An antibody Fv against a DUF211 domain-containing protein from Thorarchaeota archaeon

The starting design was an antibody Fv, a paired VH and VL, modelled against a DUF211 domain-containing protein from Thorarchaeota archaeon. Its heavy chain sat over the target's helices, while its light chain reached neighbouring strands and loops. Structures and effects alike were computed, not measured: each effect reported here rests on an interface score from a structure prediction model.

Target sequence: MGNESLPHGIRRIVLDVLKPHSPRLTDLALMLTRDERVNGLNISLKEVDQNTESITIYIEGDDLSYDSIKEILEQAGAVIHSIDQVVAGRRFVEEVKIQPENS
Starting design, heavy then light chain: VH: EVQLQQSGTVLARPGASVKMSCKASGYTSTRSMSHWVKQRPGQGLEWIGTISPWIDYISYNQKFKGKAKLTAVTSASTAYMEVSSLTNEDSAVYYCTRDVSGPSNRFAYWGQGTSVTVSS VL: DVLMTQTPLSLPVSLGDQASISCRSSQSVLFDGIDLFLEWYLQKPGQSPKLLIYKASNRFSGVPDRFSGSGSGTDFTLKISRVEAEDLGVYYCFQNLGSKTFGGGTKLEIK

Predicted starting complex, target first:
């Protein structure tokens, strides 16, 4: 690990991902942990179709690299449909409620 | 400039095994993925399998499970394929291919091929 | 596995003609409206295959703009607007989703 000792940079990325049925979710999780900047992750299965699975991947870490995570997913045959959340910096900022009430 | 150099022509007996190599030069990434493709004389292309040692991932075409074995030595930028229990159906040109820039799952760069002939 | 069917098997042309090659998959290779796993390759006589098109319609580096790919779902087309001598050879479509499969090939040759 480099010279940095405090958490910084991108701390959380939440991804909406489409993958083929293989590799399994458990295999994909282990593949993603090969990135040393990943401190933990959670994969939730949302939908299973004939050829594909729709999943949400929650990744937390220290100075996460989107490009490295994307490369792992692409090597596994997966496609990132969207980036649903990014948290960066030393402090986690609470989500702001999406608002019809203020209008 | 990226080049993929494959090992030379093999003449083999039925029942033997052959191990062929594919060395990349002009590129030194430890994150590369290698793919292998078979082409019998006068016939089309057939994907054999894919290896990414970096993430401990190997995927085989079901037809070649137990027939082909993929390995790699990342420090030498070399991928290997072993084909076992050779028969006449294994006589073919075998290509290695990889992508060293951009999306890593494309078959962007190809070796010159290794010709394997299995004779009775 | 996904079966890739190419038509025609042989396509005789005159130089300067437009050429059109079809590829049909037995299952959709479509991710959510995007054809990300369909590729086209050219193998000239005595040479290794070369990548022409990836993600159904993106030309690979150095590929002339007379080559274009299109299609979605199960039906894909490679077009060559003006065939040149260097374009002759066998064209393969390739689906790169999961267990990867090539089409049977289309030989582009002089009439």
């Amino acid at each position: 690990m480099g010279n940095e000792s405090l958490p910084h940079g991108i701390r959380r990325i939440v991804l909406d991902v489409l993958k083929p049925h293989s590799p399994r979710l458990t295999d994909l999780a282990l593949m993603l942990t090969r990135d040393e900047r990943v401190n933990g992750l959670n994969i939730s299965l949302k939908e299973v179709d004939q050829n594909t699975e729709s999943i949400t991947i929650y990744i937390e870490g220290d100075d996460l690299s989107y490009d490295s995570i994307k490369e792992i997913l692409e090597q596994a045959g997966a496609v990132i449909h969207s980036i649903d959340q990014v948290v960066a910096g030393r402090r986690f900022v609470e989500e702001v409620k999406i608002q019809p009430e203020n209008s | 400039e990226v080049q993929l150099q494959q090992s030379g022509t093999v003449l083999a007996r039925p029942g033997a095994s052959v191990k062929m190599s594919c060395k990349a030069s002009g590129y030194t990434s430890t994150r590369s993925m290698s793919h292998w493709v078979k082409q019998r004389p006068g016939q089309g292309l057939e994907w054999i399998g894919t290896i990414s040692p970096w993430i401990d991932y190997i995927s085989y075409n079901q037809k070649f499970k137990g027939k082909a074995k993929l390995t790699a030595v990342t420090s030498a930028s070399t991928a290997y394929m072993e084909v076992s229990s050779l028969t006449n159906e294994d006589s073919a040109v075998y290509y290695c291919t990889r992508d060293v820039s951009g999306p890593s799952n494309r078959f962007a760069y190809w070796g010159q091929g290794t010709s394997v002939t299995v004779s009775s | 596995d996904v079966l890739m069917t190419q038509t025609p098997l042989s396509l005789p042309v005159s130089l300067g003609d437009q050429a059109s090659i079809s590829c049909r998959s037995s299952q959709s290779v479509l991710f959510d409206g995007i054809d990300l796993f369909l590729e086209w390759y050219l193998q000239k006589p005595g040479q290794s295959p070369k990548l022409l098109i990836y993600k159904a319609s993106n030309r690979f580096s150095g590929v002339p703009d007379r080559f274009s790919g299109s299609g979605s779902g199960t039906d894909f087309t490679l077009k060559i607007s003006r065939v040149e001598a260097e374009d002759l050879g066998v064209y393969y479509c390739f689906q790169n989703l999961g267990s990867k499969t090539f089409g049977g090939g289309t030989k582009l040759e002089i009439k």

Binder residues carry the prefix H: or L:, and residues without a prefix belong to the target. Numbering runs sequentially along each chain and does not follow an antibody scheme.

In the heavy chain's first CDR, H:Arg31 hydrogen-bonded to Ser68, packed against Glu71 and made a backbone hydrogen bond to Gln75, which H:Met33 also covered. In the second CDR, H:Ser52 hydrogen-bonded to Gln75. H:Trp54 lay over Glu71, Ile72 and Gln75, with a backbone hydrogen bond to Arg34. H:Ile55 packed against Met31, Arg34 and Ile72, and H:Tyr57 against Met31. On the light chain, L:Phe31 covered Leu18, Lys19, Thr52 and Val79, L:Phe37 met Gly77 and Val79, and L:Leu97 rested on Pro20.

1. The first mutant carried alanine in place of H:Ser52, phenylalanine in place of H:Tyr57 and arginine in place of H:Asn105. It scored far below the working design, which stayed unchanged. H:Ser52 had hydrogen-bonded to Gln75, H:Tyr57 had packed against Met31, and H:Asn105, in the third CDR, had only brushed Glu74. The model could not place the mutant reliably, so its new contacts cannot be read. Alanine cannot replace serine's side-chain hydrogen bond, which may have contributed, but the three mutations were not separated.

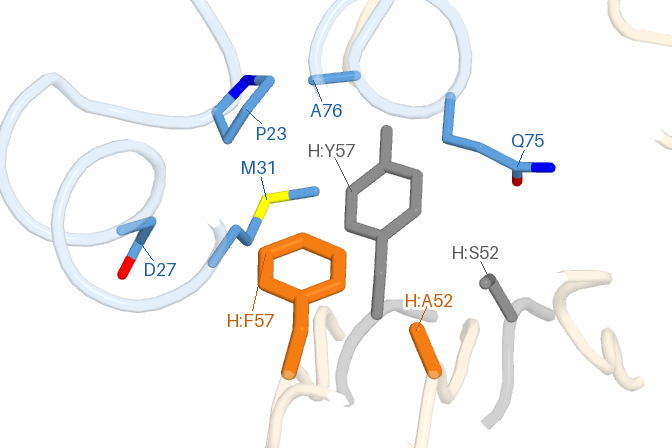
Close-up of phenylalanine in place of H:Tyr57 and alanine in place of H:Ser52, old side chains in gray, new ones in orange and target residues Pro23, Asp27, Met31, Gln75 and Ala76 in blue. In every panel, a dashed line is a polar contact in that particular model; the text goes by what most predictions agree on, which may be fewer bonds.

2. Arginine in place of H:Tyr57 was paired with asparagine in place of L:Phe37. The mutant scored far below the working design and was set aside. H:Tyr57 had lain against Met31, and L:Phe37, in the first light-chain CDR, against Gly77 and Val79. No dependable arrangement of the mutant emerged. Both mutations swapped an aromatic ring for a polar or charged group beside nonpolar target residues, a likely source of trouble, though either one could have been responsible.

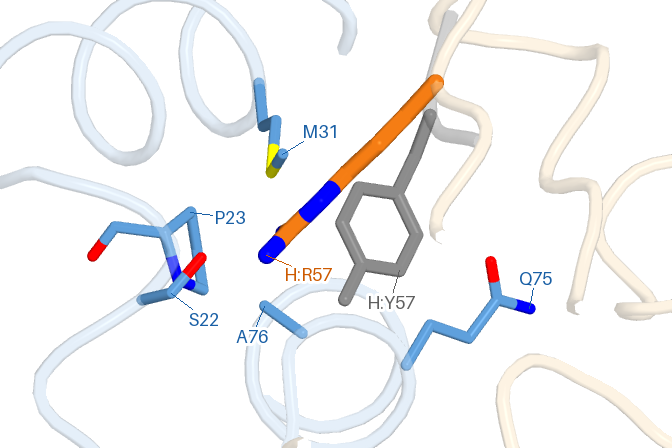
Close-up of arginine in place of H:Tyr57, laid onto the earlier design's pose, with target residues Ser22, Pro23, Met31, Gln75 and Ala76.

3. This mutant had a single mutation, lysine in place of H:Arg31. It scored level with the working design, which was kept. The arginine's hydrogen bond to Ser68 and its packing on Glu71 both disappeared, leaving only the backbone hydrogen bond to Gln75. Lysine keeps the positive charge close to the acidic Glu71, which may be why losing those contacts cost so little.

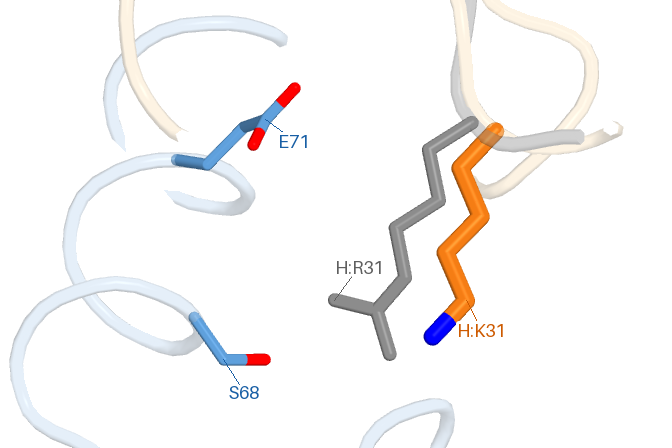
Close-up of lysine in place of H:Arg31, with target residues Ser68 and Glu71.

4. Here arginine in place of H:Tyr57 came with leucine in place of L:Phe37 and phenylalanine in place of L:Gly98. Its score fell far below that of the working design, so nothing was carried forward. The tyrosine had packed on Met31 and L:Phe37 on Gly77 and Val79, while L:Gly98, in the third light-chain CDR, had made slight contact with Pro20. The mutant's own interface was too uncertain to interpret. Phenylalanine is far bulkier than glycine and may have crowded that edge, but the blame cannot be divided among the three.

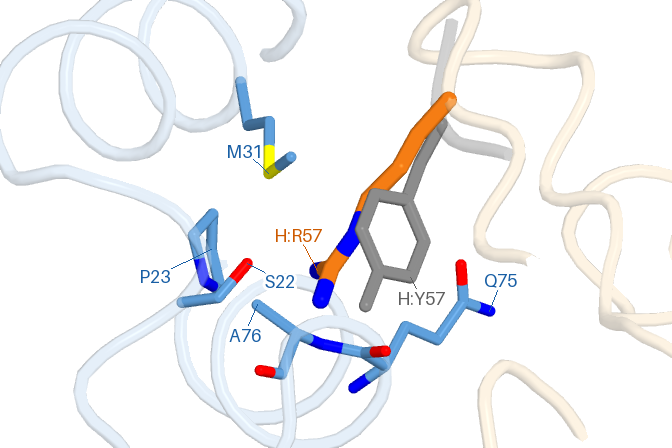
Close-up of arginine in place of H:Tyr57, laid onto the earlier design's pose, with target residues Ser22, Pro23, Met31, Gln75 and Ala76.

5. Valine in place of H:Ile55 was combined with isoleucine in place of L:Leu97. The pair scored about the same as the working design, which was retained. Valine still packed on Met31 and Ile72 but no longer on Arg34, and isoleucine stayed on Pro20 as leucine had. Elsewhere, H:Tyr57 picked up packing on Asp27 and H:Arg31 lost its packing on Glu71. Both replacements were hydrophobic and close in size to the originals, which fits the small effect.

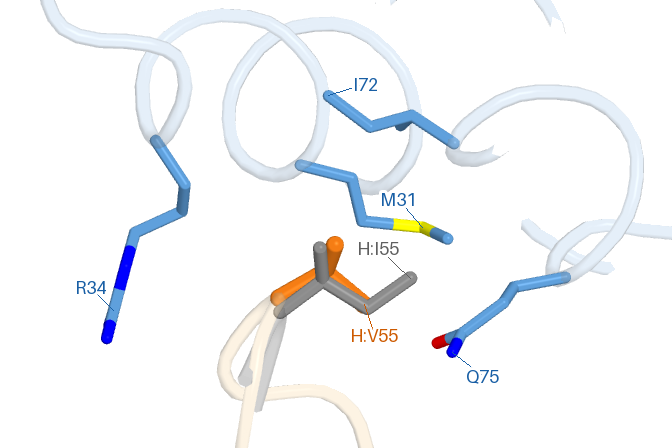
Close-up of valine in place of H:Ile55, with target residues Met31, Arg34, Ile72 and Gln75.

6. Leucine in place of H:Gly102 was tried with tyrosine in place of L:Phe31. This mutant scored above the working design and replaced it. H:Gly102, in the third heavy-chain CDR, had made no steady contact with the target; leucine there packed on Glu71. L:Tyr31 kept Leu18 and Thr52 but let go of Lys19 and Val79. H:Ser104 gained hydrogen bonds to Glu71 through both its backbone and its side chain, L:Leu97 reached Gly77, and H:Arg31 no longer packed on Glu71. Leucine offers a side chain where glycine has almost none, a plausible gain, but the two mutations were never tested apart.

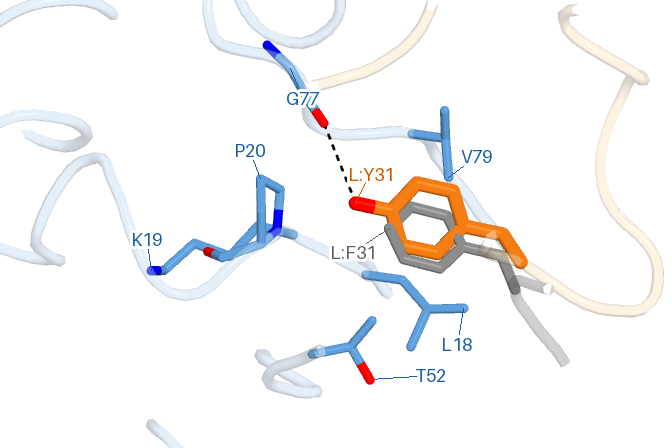
Close-up of tyrosine in place of L:Phe31, with target residues Leu18, Lys19, Pro20, Thr52, Gly77 and Val79.

7. The next mutant put glycine in place of H:Asp56 and leucine in place of H:Pro103. It landed far below the working design and was dropped. Neither original residue had done much at the interface: H:Asp56 touched Arg34 lightly, and H:Pro103 did the same with Glu71 and Glu74. The contacts therefore do not account for so large a fall, and the mutant's pose was not reliable enough to help. One possibility is that glycine removed a negative charge near the positive Arg34.

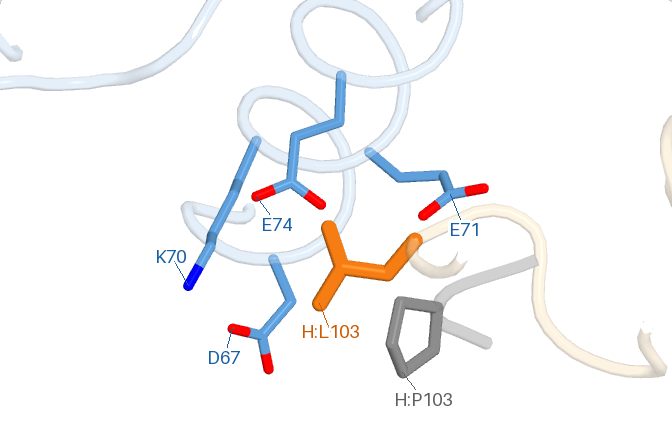
Close-up of leucine in place of H:Pro103, laid onto the earlier design's pose, with target residues Asp67, Lys70, Glu71 and Glu74.

8. Alanine replaced two residues at once, H:Ile55 and L:Gly98. The result scored far below the working design, which stood. In that design H:Ile55 packed on Met31, Ile72, Gln75 and Ala76, and L:Gly98 grazed Gly77. The mutant could not be placed with confidence. Alanine is much smaller than isoleucine and would cover less of that largely hydrophobic patch, a reasonable but unproven explanation given the second mutation.

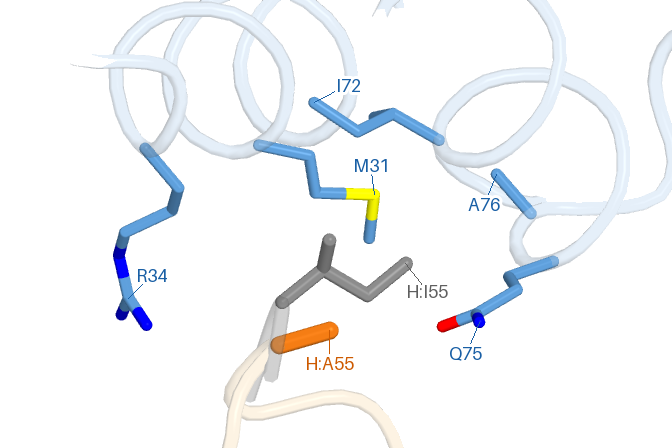
Close-up of alanine in place of H:Ile55, laid onto the earlier design's pose, with target residues Met31, Arg34, Ile72, Gln75 and Ala76.

9. Valine in place of H:Ile55 returned, now with asparagine in place of H:Ser104 and threonine in place of L:Gly98. Far below the working design in score, this mutant was not carried forward. H:Ile55 had covered Met31, Ile72, Gln75 and Ala76. H:Ser104 had hydrogen-bonded to Glu71 and Gln75, with a further backbone hydrogen bond to Glu71, and L:Gly98 had touched Gly77 lightly. The new contacts were not resolved. Because valine had earlier scored level, in another background, the fall may owe more to its companions.

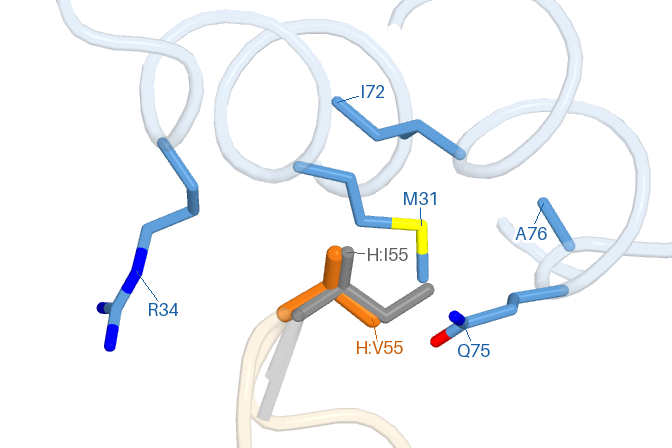
Close-up of valine in place of H:Ile55, with target residues Met31, Arg34, Ile72, Gln75 and Ala76.

10. This mutant held asparagine in place of H:Asp56 and glutamate in place of L:Gly98. It scored far below the working design, and both mutations were discarded. The originals had made only light contact, H:Asp56 with Arg34 and L:Gly98 with Gly77, and the model settled on no clear interface for the replacements. Asparagine is about the size of aspartate but lacks its charge, so a weaker attraction to Arg34 is one candidate; the glutamate is another suspect.

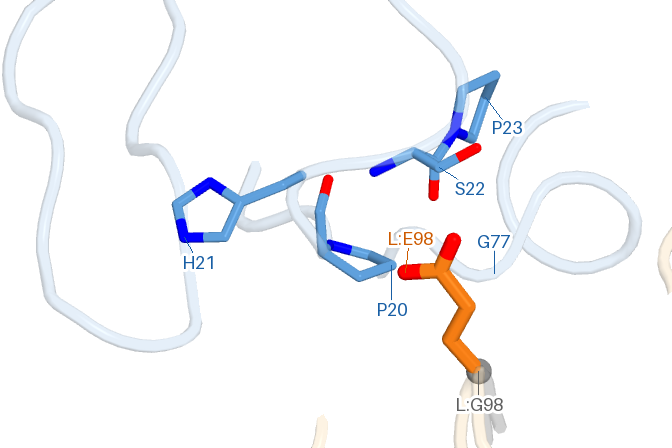
Close-up of glutamate in place of L:Gly98, laid onto the earlier design's pose, with target residues Pro20, His21, Ser22, Pro23 and Gly77.

11. Phenylalanine in place of L:Leu97 was tested alone. It scored above the working design and became the new one. Leucine had packed on Gly77 and Val79, whereas phenylalanine lay against Lys19, Pro20 and Thr52. Both hydrogen bonds from H:Ser104 to Glu71 were lost, yet the score still rose. The larger aromatic side chain probably covered its new neighbours well enough to outweigh that loss.

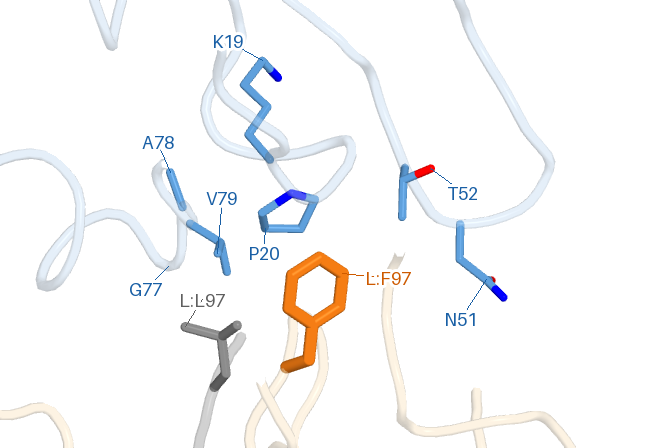
Close-up of phenylalanine in place of L:Leu97, with target residues Lys19, Pro20, Asn51, Thr52, Gly77, Ala78 and Val79.

12. Three mutations came together: threonine in place of H:Ser52, tyrosine in place of H:Leu102 and glutamate in place of L:Asp32. The mutant scored far below the working design, which was left as it was. Threonine packed on Gln75 but did not keep serine's hydrogen bond to it. Tyrosine hardly met Glu71, where leucine had packed, and glutamate kept a light touch on His81 but not on Leu18. All three replacements were larger than the originals and may have fitted less well, though their shares are unknown.

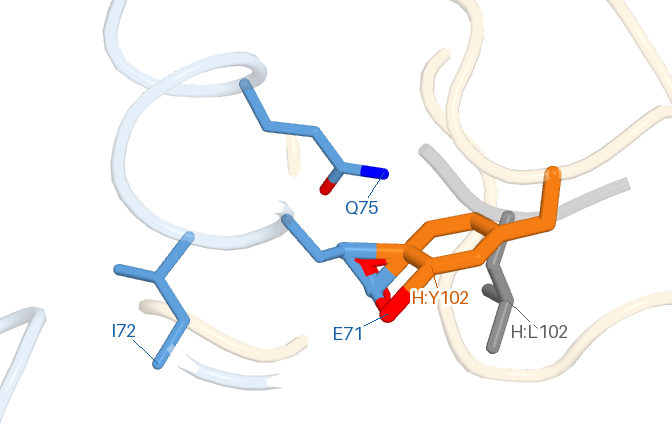
Close-up of tyrosine in place of H:Leu102, with target residues Glu71, Ile72 and Gln75.

13. Leucine in place of H:Arg31 was the only mutation here. It scored far below the working design and went no further. The hydrogen bond to Ser68 was gone, while the backbone hydrogen bond to Gln75 remained. Nearby, H:Ser52 now bonded to the backbone of Gln75 instead of its side chain, and H:Ile55 gained packing on Gln75 and Ala76. Lysine had also lost the Ser68 bond without harm in the starting design, so the missing positive charge near Glu71 is the likelier cause.

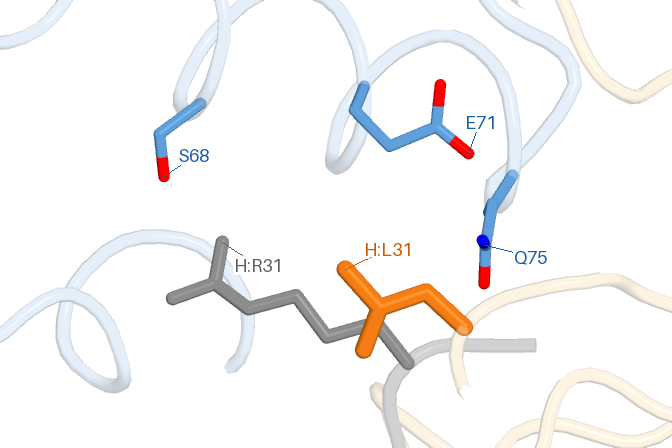
Close-up of leucine in place of H:Arg31, with target residues Ser68, Glu71 and Gln75.

14. Glutamine in place of H:Arg31, glycine in place of H:Ser52 and glycine in place of H:Pro103 made up this mutant. Its score was far below the working design's, and none of the three was kept. H:Arg31 had hydrogen-bonded to Ser68 and, through its backbone, to Gln75; H:Ser52 had also bonded to Gln75, and H:Pro103 had lightly touched Glu74. What replaced these contacts could not be modelled with confidence. Glutamine is polar but uncharged, so the loss of positive charge may again have mattered, alongside two other changes.

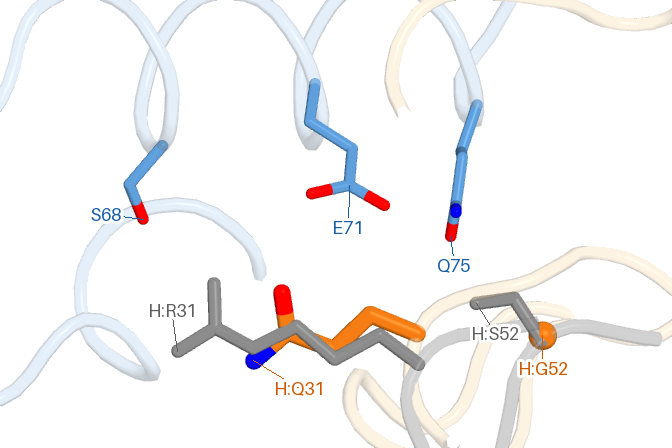
Close-up of glutamine in place of H:Arg31 and glycine in place of H:Ser52, laid onto the earlier design's pose, with target residues Ser68, Glu71 and Gln75.

15. Asparagine in place of L:Gly33 was a lone mutation in the first light-chain CDR. It scored on a par with the working design, which was kept. Neither glycine nor asparagine made steady contact with the target. A position that does not meet the target would be expected to matter little, and the score agreed.

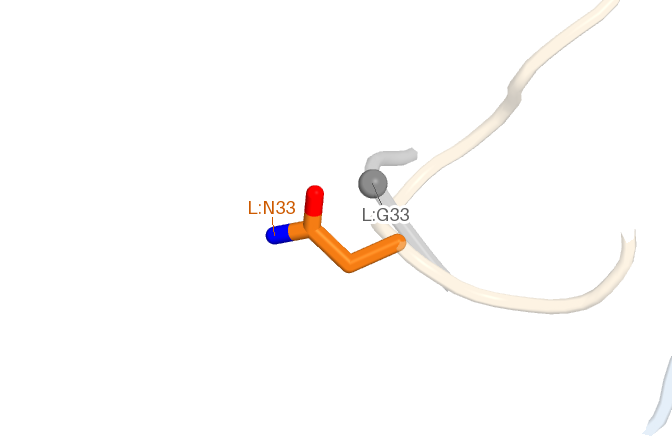
Close-up of asparagine in place of L:Gly33, where no target residue is close enough to be drawn.

16. Glycine in place of L:Asp35 was also tried by itself. The score was essentially unchanged, and the working design was retained. Aspartate had packed on Val79, a contact glycine did not make, and L:Tyr31 lost its packing on Thr52. A charged side chain against a nonpolar valine may contribute little, which would explain why its removal was tolerated.

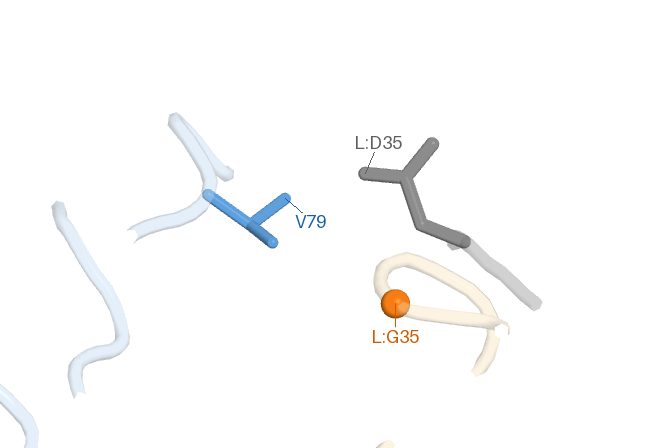
Close-up of glycine in place of L:Asp35, with target residue Val79.

17. Leucine in place of H:Ile55 was joined by asparagine in place of H:Tyr57. The mutant scored far below the working design and was rejected. H:Ile55 had packed on Met31, Arg34 and Ile72, and H:Tyr57 on Pro23, Met31 and Ala76. No trustworthy pose showed what the new residues did. Asparagine is smaller, more polar and not aromatic, a poor match for those nonpolar neighbours, but the leucine may have contributed too.

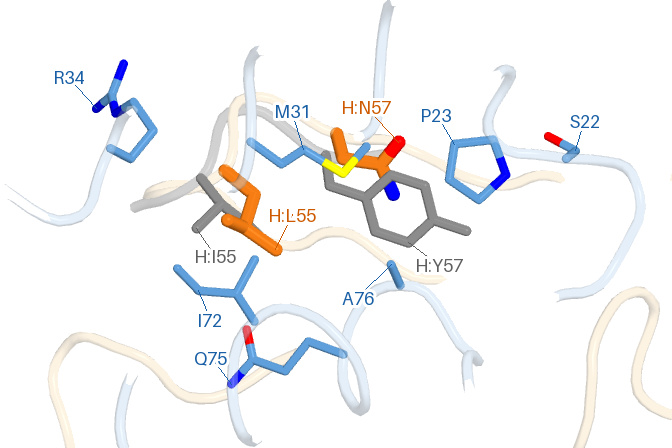
Close-up of leucine in place of H:Ile55 and asparagine in place of H:Tyr57, laid onto the earlier design's pose, with target residues Ser22, Pro23, Met31, Arg34, Ile72, Gln75 and Ala76.

18. This mutant combined aspartate in place of H:Ser32, glutamine in place of H:Met33 and glycine in place of L:Asp32. It scored above the working design and took its place. H:Gln33 still packed on Gln75, as methionine had, and added a side-chain hydrogen bond to its backbone. H:Asp32 only skimmed Gln75, and L:Gly32 kept the same faint contacts with Leu18 and His81. Elsewhere, H:Leu102 reached Asp67, H:Ser104 made a backbone hydrogen bond to Glu74 and L:Asp35 hydrogen-bonded to His81, while L:Tyr31 lost Leu18. Glutamine's polarity plausibly suited the Gln75 site, but the gain belongs to the set.

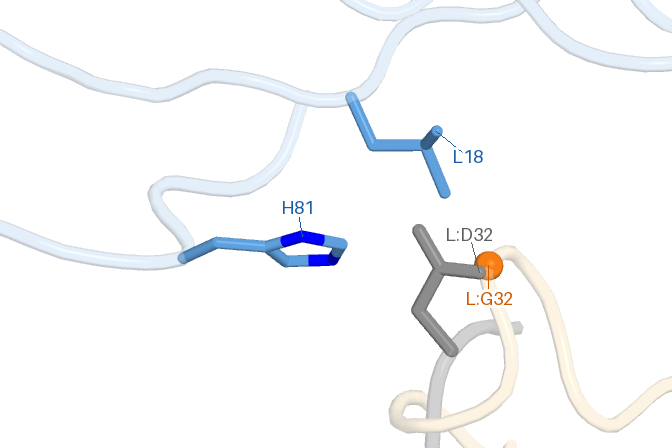
Close-up of glycine in place of L:Asp32, with target residues Leu18 and His81.

The eighteenth mutant was the best design overall, and it scored far above the starting design.

Final design, heavy then light chain: VH: EVQLQQSGTVLARPGASVKMSCKASGYTSTRDQSHWVKQRPGQGLEWIGTISPWIDYISYNQKFKGKAKLTAVTSASTAYMEVSSLTNEDSAVYYCTRDVSLPSNRFAYWGQGTSVTVSS VL: DVLMTQTPLSLPVSLGDQASISCRSSQSVLYGGIDLFLEWYLQKPGQSPKLLIYKASNRFSGVPDRFSGSGSGTDFTLKISRVEAEDLGVYYCFQNFGSKTFGGGTKLEIK

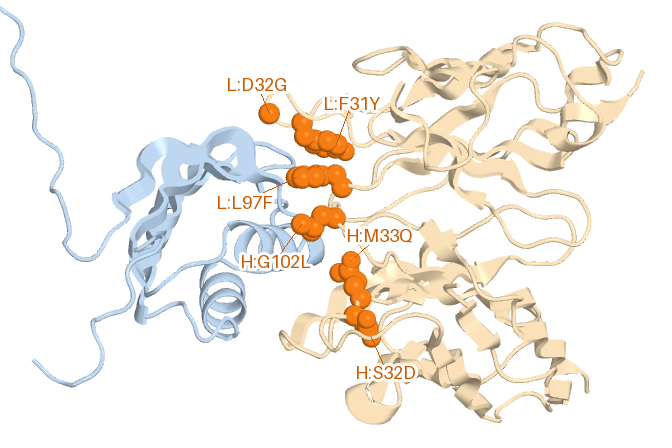
The whole final complex, with the target in pale blue, the binder in pale orange and the side chains that differ from the start as orange spheres.

In its confidently modelled interface, H:Arg31 formed a salt bridge with Glu71 and H:Asp56 formed one with Arg34.

For this target, the predictions favored a heavy chain that meets the helices with matched charge and snug hydrophobic packing. Position H:31 wants a positive charge near Glu71: leucine alone was costly, glutamine failed in company, and lysine held level in the starting design. H:Ser52 is best kept, since alanine, threonine and glycine all sat in mutants that scored far lower. The same holds for H:Asp56, opposite Arg34, and for H:Tyr57, over Met31, though their replacements were never tested alone. H:55 wants a hydrophobic side chain of about isoleucine's size; valine gave mixed results, and alanine and leucine failed alongside other mutations. H:Trp54 was never varied, but its broad contacts argue for leaving it alone. Glutamine at H:33 and leucine at H:102 look favorable, each with its partners' help unresolved.

On the light chain, phenylalanine at L:97 has the clearest support, as a single mutation that improved the score. L:Phe37 and L:Gly98 are safer unchanged, because every mutant that altered them fell far below, always with other mutations present. L:33 appears free to vary. L:35 tolerated glycine, but its aspartate later gained a hydrogen bond to His81 and may no longer be spare. Above all, the predictions advise against removing the charge at H:31, and against putting polar or charged groups over Met31 or added bulk at L:98.